# Mutants of an antibody Fv against the psoA carrier domain

The surface covered by this antibody Fv is a mostly helical face of the carrier domain of psoA, a PKS-NRPS hybrid synthetase from Aspergillus fumigatus. It mixes charged and hydrophobic side chains and includes a short loop between helices.

Target sequence: TPTEARLRDVWKNVLGDIASSIPIRRSSDFFSVGGNSLILLALKAEIAQVFGVGLSVSELFQASTLELLAARLDGTS

Starting design: VH: QVQLVQSGAEVKKPGASVKVSCKASGYTFTHYNLNWMRQAPGQGLEWMGWINPSDGDTTYADKFQGRVTFTLDTSISTAYMELSRLRSDDTAVYYCARPNWKENGGAFAYWGQGTLVTVSS VL: DVVMTQSPLSLPVTLGQPASISCRSSQSLLRSNGYTELHWYLQKPGQSPQLLIYLVSNRASGVPDRFSGSGSGTDFTLKISRVEAEDVGVYYCMQNLHLPHTFGQGTKLEIK

In silico complex, binder last:
Amino acid sequence: TPTEARLRDVWKNVLGDIASSIPIRRSSDFFSVGGNSLILLALKAEIAQVFGVGLSVSELFQASTLELLAARLDGTS
Amino acid sequence: QVQLVQSGAEVKKPGASVKVSCKASGYTFTHYNLNWMRQAPGQGLEWMGWINPSDGDTTYADKFQGRVTFTLDTSISTAYMELSRLRSDDTAVYYCARPNWKENGGAFAYWGQGTLVTVSS
Amino acid sequence: DVVMTQSPLSLPVTLGQPASISCRSSQSLLRSNGYTELHWYLQKPGQSPQLLIYLVSNRASGVPDRFSGSGSGTDFTLKISRVEAEDVGVYYCMQNLHLPHTFGQGTKLEIK
């Protein structure tokens, strides 16, 4: 989806070189592709910049795949 | 319909503090960061920072770090901006605003009506 | 901080004539996903700013088609094909790619 595409680029930006060797798919899990608690805070900040959406750390843990996080963003009113 | 309604005008002396409120309605309060801007008379707009209402996390522009505090009362869908150690050059209209990313990306689609804070000796 | 430079700062225009406002950023506003994080606001006298154009060229809801935006990278233009009386106010460009978010100085459009 368009949201997944935009979010994929956000993931690539915050993951940096970690993401350069691994394709990021809809089912990719942020922590399985090399994310950790510190990079998760960068993800939270980048989502705030790109989408203006305020997510908590717990929400990011619960929606840890690309498709789940995109669905969460699509559910903002 | 989304509305951001701010508290009324304030007159303060140098050295005092001011607390401006921004009451949100028409959307899920915790979904969007609330942004604060100010505009000195006859001057342009200046971003002060944002607060994440889902967890209270804040980001402040460096210029205001140490003097500004953003807080929330989620039970009444209200955000607050407190500016301390006021100076005459803090005289400005203060705005809250939020984006509407699905329609307008990160652009600020909704603005409060503004709150004039006057700092005079 | 990313500096946003607008020109002209004062723009007297005859009703019905075109107007053009330039905005230049000190850094590229192009995000890796291809979106350019440049927006335009109009502040009419005595009012809050209102969103006019988002992501360079997209008109916000209710904005007449006489307003158009263009540009890329660091150079952006807002055009009004035929200025009307309700277009009076101060126009601001704004970037939200870099923190802090920054605005241009504003362009005051007046009817002469």

All structures and binding effects are computed, and experiments might show something different. Numbering is sequential along each chain, and antibody residues are marked heavy or light. The starting design has no reliably modelled position on the target, so its contacts cannot be assigned.

## Mutant 1

Four heavy-chain mutations are combined: histidine 31 to phenylalanine and asparagine 33 to isoleucine in CDR-H1, asparagine 52 to aspartate in CDR-H2, and lysine 102 to arginine in CDR-H3. Against the starting design, predicted binding is judged worse. The set adds hydrophobic surface and a negative charge, but without a dependable pose the cause is unclear.

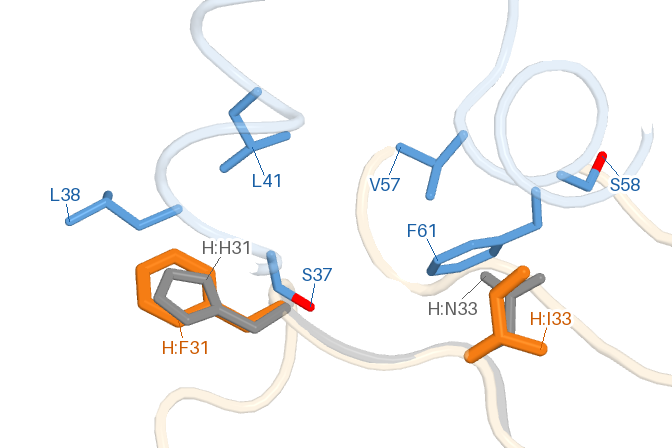
Heavy histidine 31 to phenylalanine and asparagine 33 to isoleucine, with the old binder overlaid on the new pose, old side chains gray, new ones orange, and target residues including Leu38, Leu41 and Phe61 blue. In every panel, a dashed line is a polar contact in that particular model; a bond that most other predictions lack is treated as absent in the text.

## Mutant 2

Heavy threonine 28 to serine and tyrosine 32 to serine trim CDR-H1, while heavy serine 54 to tyrosine and aspartate 55 to glutamine add bulk and remove a charge in CDR-H2. When these are introduced, predicted binding declines. Placement remains uncertain, and no single mutation can be blamed.

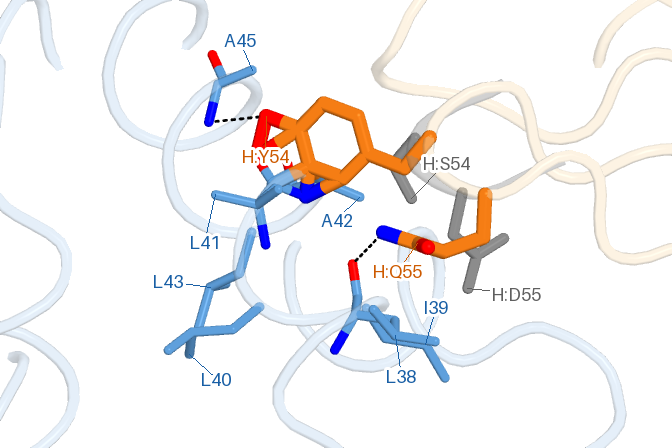
Heavy serine 54 to tyrosine and aspartate 55 to glutamine with target Leu38, Leu41 and Ala42, the old binder overlaid on the new pose.

## Mutant 3

Heavy tyrosine 27 to phenylalanine removes a CDR-H1 hydroxyl, and heavy glycine 106 to aspartate adds a charge to CDR-H3. Swapped into the starting design, the pair impairs modelled binding. Losing glycine may restrict the loop, although no trustworthy pose supports this.

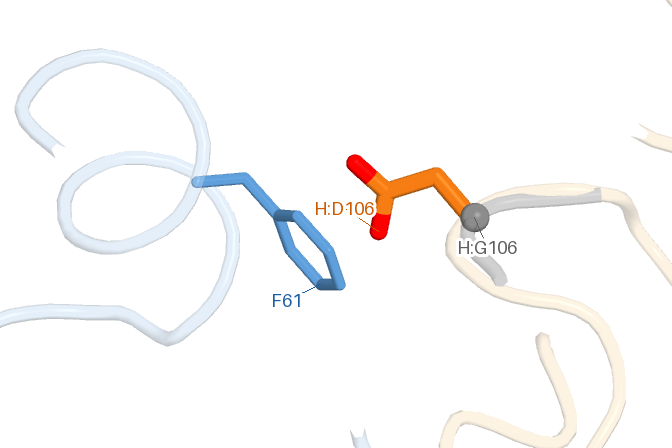
Heavy glycine 106 to aspartate with target Phe61, the old binder overlaid on the new pose.

## Mutant 4

Heavy histidine 31 to tyrosine, serine 54 to arginine and tryptophan 101 to phenylalanine, one in each heavy CDR, accompany light leucine 97 to tyrosine in CDR-L3. The combination weakens predicted affinity. The complex stays too uncertain to suggest why.

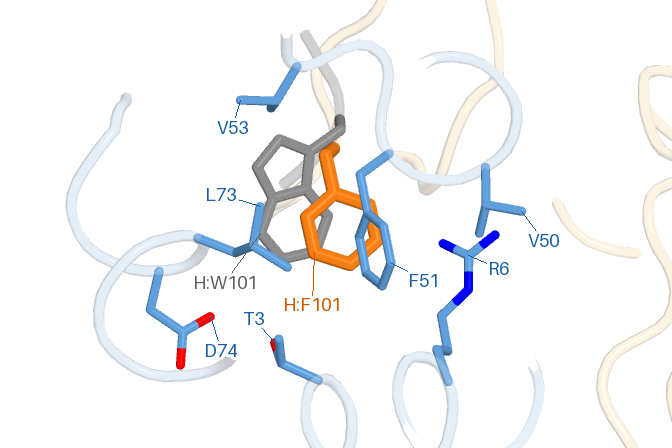
Heavy tryptophan 101 to phenylalanine with target residues including Thr3, Arg6, Val50 and Phe51.

## Mutant 5

Heavy tryptophan 50 to tyrosine shrinks a CDR-H2 aromatic, and light leucine 99 to phenylalanine adds one to CDR-L3. Once both are made, the binder is expected to grip more loosely than the starting design. Neither new ring has assignable contacts.

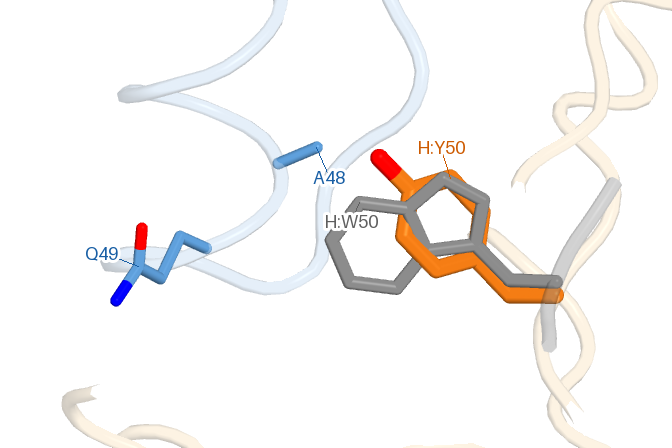
Heavy tryptophan 50 to tyrosine with target Ala48 and Gln49.

## Mutant 6

Consider heavy tryptophan 50 to isoleucine alone, which worsens computed binding. The pose is unresolved, but this and mutant 5 are both consistent with a preference for the broad indole ring. The starting design remains the best so far.

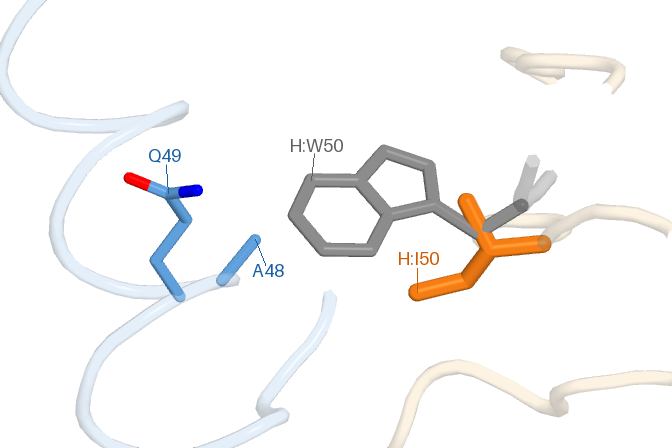
Heavy tryptophan 50 to isoleucine with target Ala48 and Gln49.

## Mutant 7

Light serine 32 to tyrosine places a large aromatic side chain in CDR-L1. Against the starting design, predicted binding is judged far better, and the mutation is carried forward.

The complex now has a well-defined pose. Light Tyr32 rests against target Asp9, Val10, Asn13 and Glu46 and hydrogen bonds to Glu46. Its ring and hydroxyl probably bridge two helices over a distance that serine cannot span.

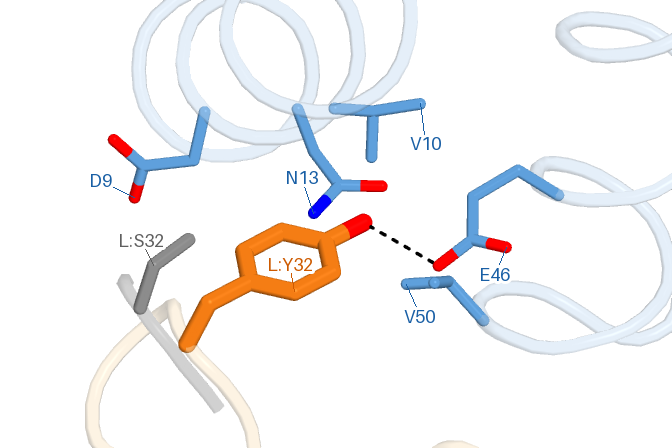
Light serine 32 to tyrosine with target Asp9, Val10, Asn13, Glu46 and Val50.

## Mutant 8

Heavy tyrosine 27 to leucine in CDR-H1 and arginine 98 to lysine in CDR-H3 replace residues with no persistent target contact. When they enter the best design so far, predicted binding improves, and both are kept.

Neither new residue engages the target steadily, but heavy Asn33 gains a hydrogen bond to the backbone of target Gly54. The benefit may come indirectly from a change in loop shape.

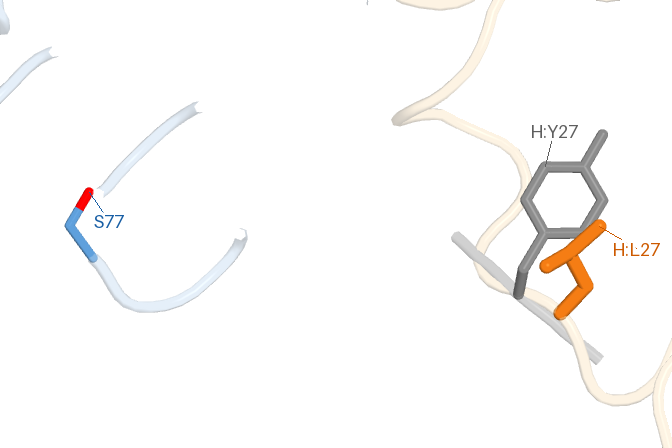
Heavy tyrosine 27 to leucine with target Ser77.

## Mutant 9

Heavy asparagine 52 to leucine accompanies light tyrosine 32 to serine. The asparagine lies against target Gly54 and hydrogen bonds to the Leu55 backbone, while the tyrosine bridges the two helices. Swapped into the best design so far, the pair greatly impairs modelled binding.

The pose becomes unreliable. Undoing mutant 7 plausibly explains much of this, although leucine's side chain also cannot supply asparagine's hydrogen bond.

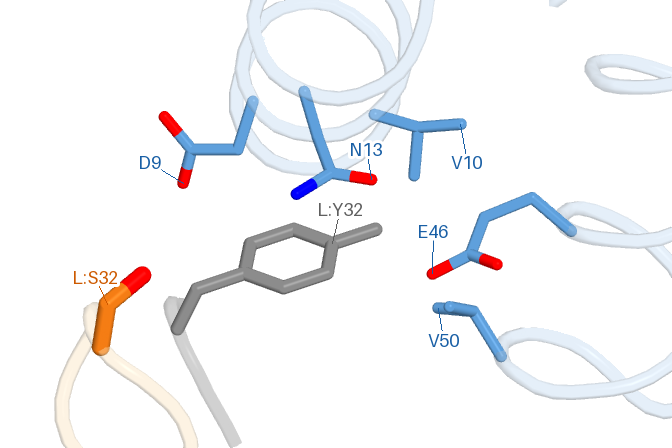
Light tyrosine 32 to serine with target Asp9, Val10, Asn13 and Glu46, the mutant overlaid on the earlier pose.

## Mutant 10

Light tyrosine 32 to histidine changes only the ring contacting target Asp9, Val10, Asn13 and Glu46. This sharply weakens predicted affinity.

Histidine merely grazes target Asp9. Hydrogen bonds from light Arg31 to the target Gln49 backbone and from light Tyr35 to target Arg6 disappear, although heavy Trp101 gains one to target Thr3. A smaller aromatic ring apparently cannot span the site or hold neighboring CDR-L1 residues in place.

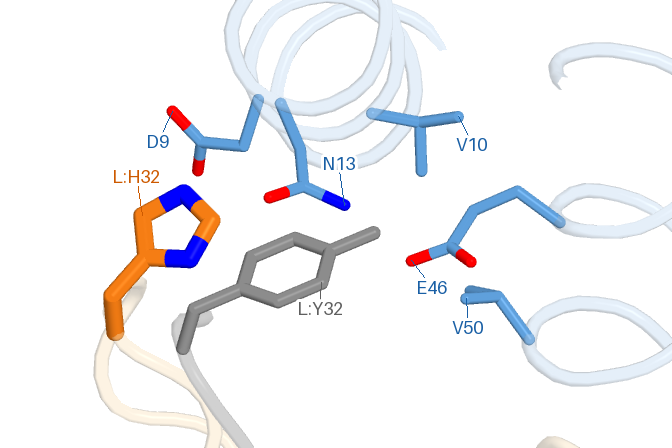
Light tyrosine 32 to histidine with target Asp9, Val10, Asn13 and Glu46.

## Mutant 11

Heavy leucine 27 to tyrosine and phenylalanine 108 to leucine (CDR-H3) alter positions without lasting target contacts. Light asparagine 33 to arginine replaces a CDR-L1 residue lying against target Asp9, and light leucine 97 to tyrosine replaces one brushing target Gln49. Once all four are made, the binder is expected to grip more tightly, and this becomes the best design so far.

Light Arg33 only skims target Arg6, while the light Tyr97 backbone hydrogen bonds to target Gln49. Light Tyr35 gains packing against target Val50 and a hydrogen bond to its backbone, and heavy Trp101 bonds to target Thr3. In exchange, heavy Asn33 and light Arg31 lose their bonds to the backbones of target Gly54 and Gln49, respectively, and light Tyr32 loses its packing on target Glu46 while keeping that hydrogen bond. The interface seems to settle more favorably, but no single mutation can be credited.

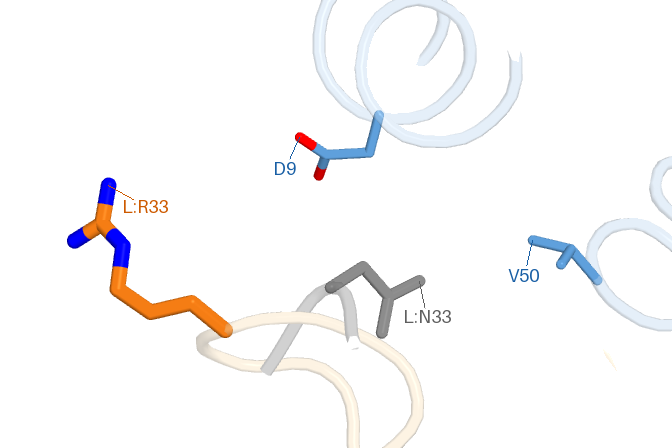
Light asparagine 33 to arginine with target Asp9 and Val50.

## Mutant 12

Consider heavy tyrosine 32 to asparagine and aspartate 57 to serine, with light tyrosine 32 to threonine and tyrosine 35 to arginine. Heavy Tyr32 covers target Val53, and heavy Asp57 in CDR-H2 forms a salt bridge with target Lys44. Light Tyr32 bridges the helices, and light Tyr35 contacts target Arg6 and Val50.

The set greatly worsens computed binding and leaves no dependable pose. Removing three aromatic contacts and a charge pair probably loosens both chains' hold.

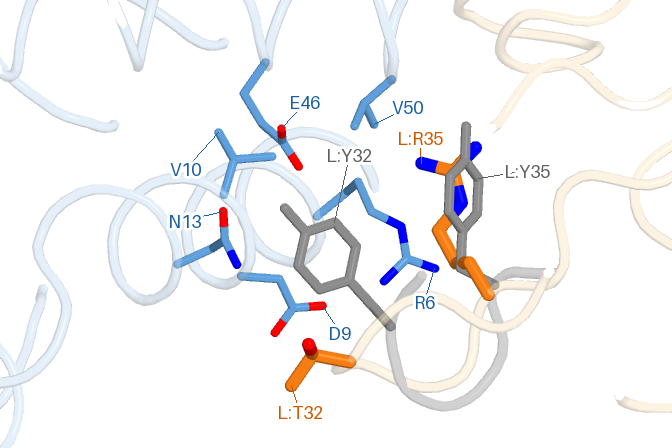
Light tyrosine 32 to threonine and tyrosine 35 to arginine with target Arg6, Asp9, Glu46 and Val50, the mutant overlaid on the earlier pose.

## Mutant 13

Heavy asparagine 52 to leucine and light tyrosine 32 to serine recur, joined by light leucine 99 to asparagine and histidine 101 to arginine. The first two original residues hydrogen bond to the target's Leu55 backbone and Glu46. In CDR-L3, light Leu99 lies against target Gln49 and light His101 hydrogen bonds to it. Against the best design so far, predicted binding is judged far worse.

Heavy Leu52 retains only packing on target Gly54, and light Ser32 only bonds to target Asn13. Light Asn99 disengages, and light Arg101 scarcely reaches target Gln49. Heavy His31 trades contacts with target Val53, Gly54 and Leu73 for Thr76 and Ser77, suggesting that the binder shifts as its anchors are lost.

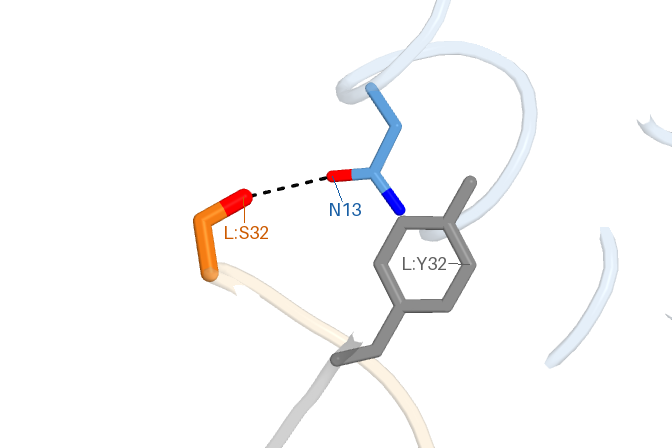
Light tyrosine 32 to serine with target Asn13, the old binder overlaid on the new pose.

## Mutant 14

Light tyrosine 32 to glutamate replaces the residue that covers target Asp9, Val10 and Asn13 and bonds to Glu46. When it is introduced, predicted binding declines.

Glutamate just brushes target Asn13, and light Tyr35 loses target Val50. A carboxylate probably suits this acidic patch poorly and cannot replace the ring's packing. New contacts from light Arg33 to target Asp9, Lys12 and Asn13 may soften the loss.

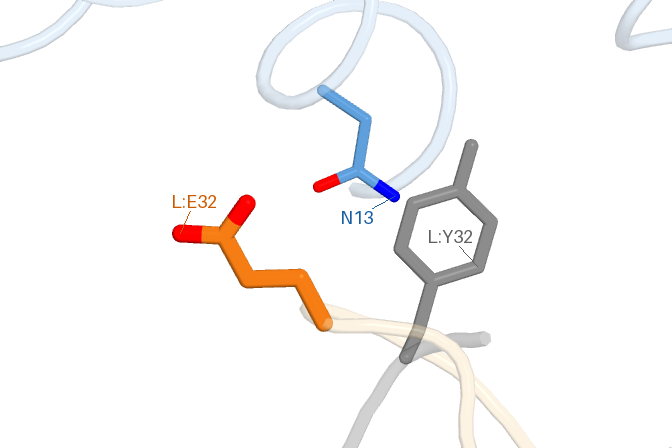
Light tyrosine 32 to glutamate with target Asn13, the old binder overlaid on the new pose.

## Mutant 15

Heavy serine 54 to tryptophan accompanies heavy tryptophan 101 to threonine. The serine touches target Leu55 and hydrogen bonds to Glu59 and the Gly54 backbone. Heavy Trp101 bonds to target Thr3 and lies against Arg6, Val50 and Phe51. Swapped in together, the mutations severely impair modelled binding.

No reliable pose remains. Crowding at a small polar site, loss of broad aromatic packing, or both could be responsible.

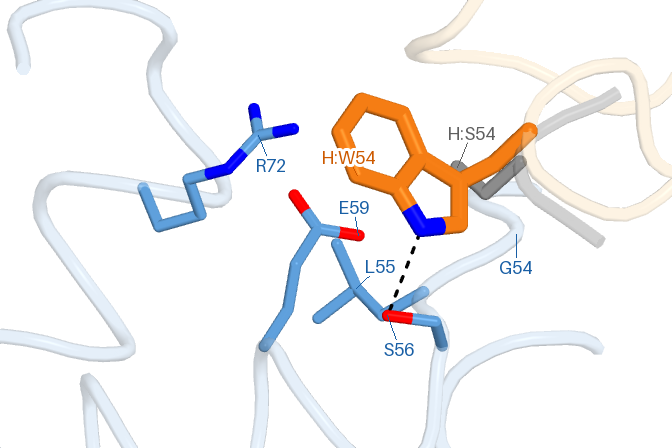
Heavy serine 54 to tryptophan with target Gly54, Leu55, Ser56, Glu59 and Arg72.

## Mutant 16

Heavy tyrosine 32 to glycine changes the residue on target Val53. Heavy aspartate 55 to glutamate lengthens one that forms a salt bridge with target Lys44 and touches Ser56. The pair greatly weakens predicted affinity.

Placement is again uncertain. Because glutamate preserves the charge, the missing ring is a plausible cause, although the longer acid may also fit poorly.

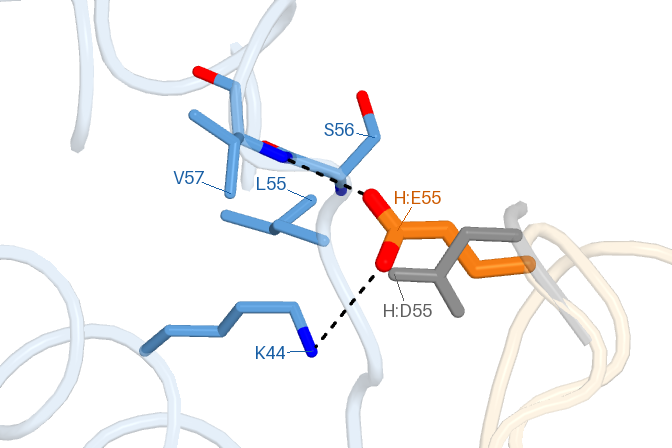
Heavy aspartate 55 to glutamate with target Lys44, Leu55, Ser56 and Val57.

## Mutant 17

The heavy chain receives tyrosine 32 to phenylalanine, serine 54 to threonine, aspartate 57 to isoleucine and tryptophan 101 to serine. The original residues engage target Val53, the Gly54 loop and Glu59, Lys44, and the patch around Phe51, respectively. Once these mutations are made, the binder is expected to grip far more loosely.

It cannot be placed reliably. The first two changes are conservative, so losing the salt bridge and the indole seems the likelier cause, though neither is tested alone.

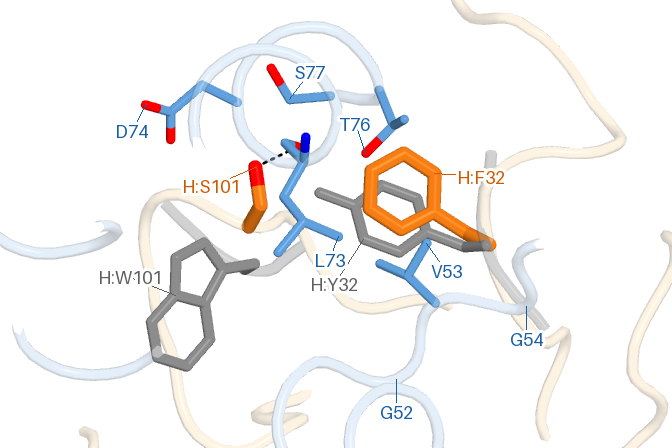
Heavy tryptophan 101 to serine and tyrosine 32 to phenylalanine with target residues including Gly52, Val53, Leu73 and Asp74.

## The best design and what the target favors

Mutant 11 is the best overall, with a confidently modelled interface and far better predicted binding than the start. It carries heavy arginine 98 to lysine and phenylalanine 108 to leucine, plus light serine 32 to tyrosine, asparagine 33 to arginine and leucine 97 to tyrosine. Heavy position 27 is back to its starting tyrosine.

Final design: VH: QVQLVQSGAEVKKPGASVKVSCKASGYTFTHYNLNWMRQAPGQGLEWMGWINPSDGDTTYADKFQGRVTFTLDTSISTAYMELSRLRSDDTAVYYCAKPNWKENGGALAYWGQGTLVTVSS VL: DVVMTQSPLSLPVTLGQPASISCRSSQSLLRYRGYTELHWYLQKPGQSPQLLIYLVSNRASGVPDRFSGSGSGTDFTLKISRVEAEDVGVYYCMQNYHLPHTFGQGTKLEIK

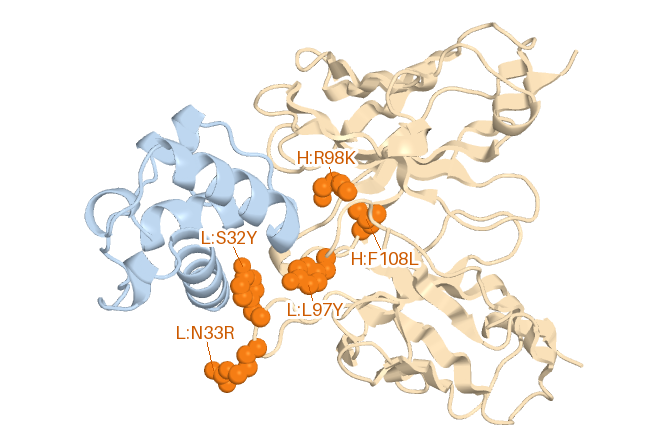
The final complex, with the target pale blue, the binder pale orange and side chains that differ from the start as orange spheres.

The predictions most clearly favor tyrosine at light 32, where it covers one helix and hydrogen bonds to target Glu46 on another. Serine, histidine and glutamate each fare worse in single-residue comparisons. Tryptophan at heavy 50, which lies on target Ala48 and Gln49 in the final model, is likewise preferred to isoleucine.

Other preferences are inferred from modelled contacts and combined mutations. Aromatic side chains at heavy 31, 32 and 101 and light 35 cover the region around target Val50, Phe51 and Val53. Small polar residues at heavy 52 and 54 bond to the target loop's backbone, aspartates at heavy 55 and 57 pair with target Lys44, and light Leu99 and His101 hold target Gln49. The predictions favor keeping this arrangement and disfavor combinations that strip away the rings, put bulky or nonpolar groups in place of the backbone-binding residues, or remove the acids facing target Lys44.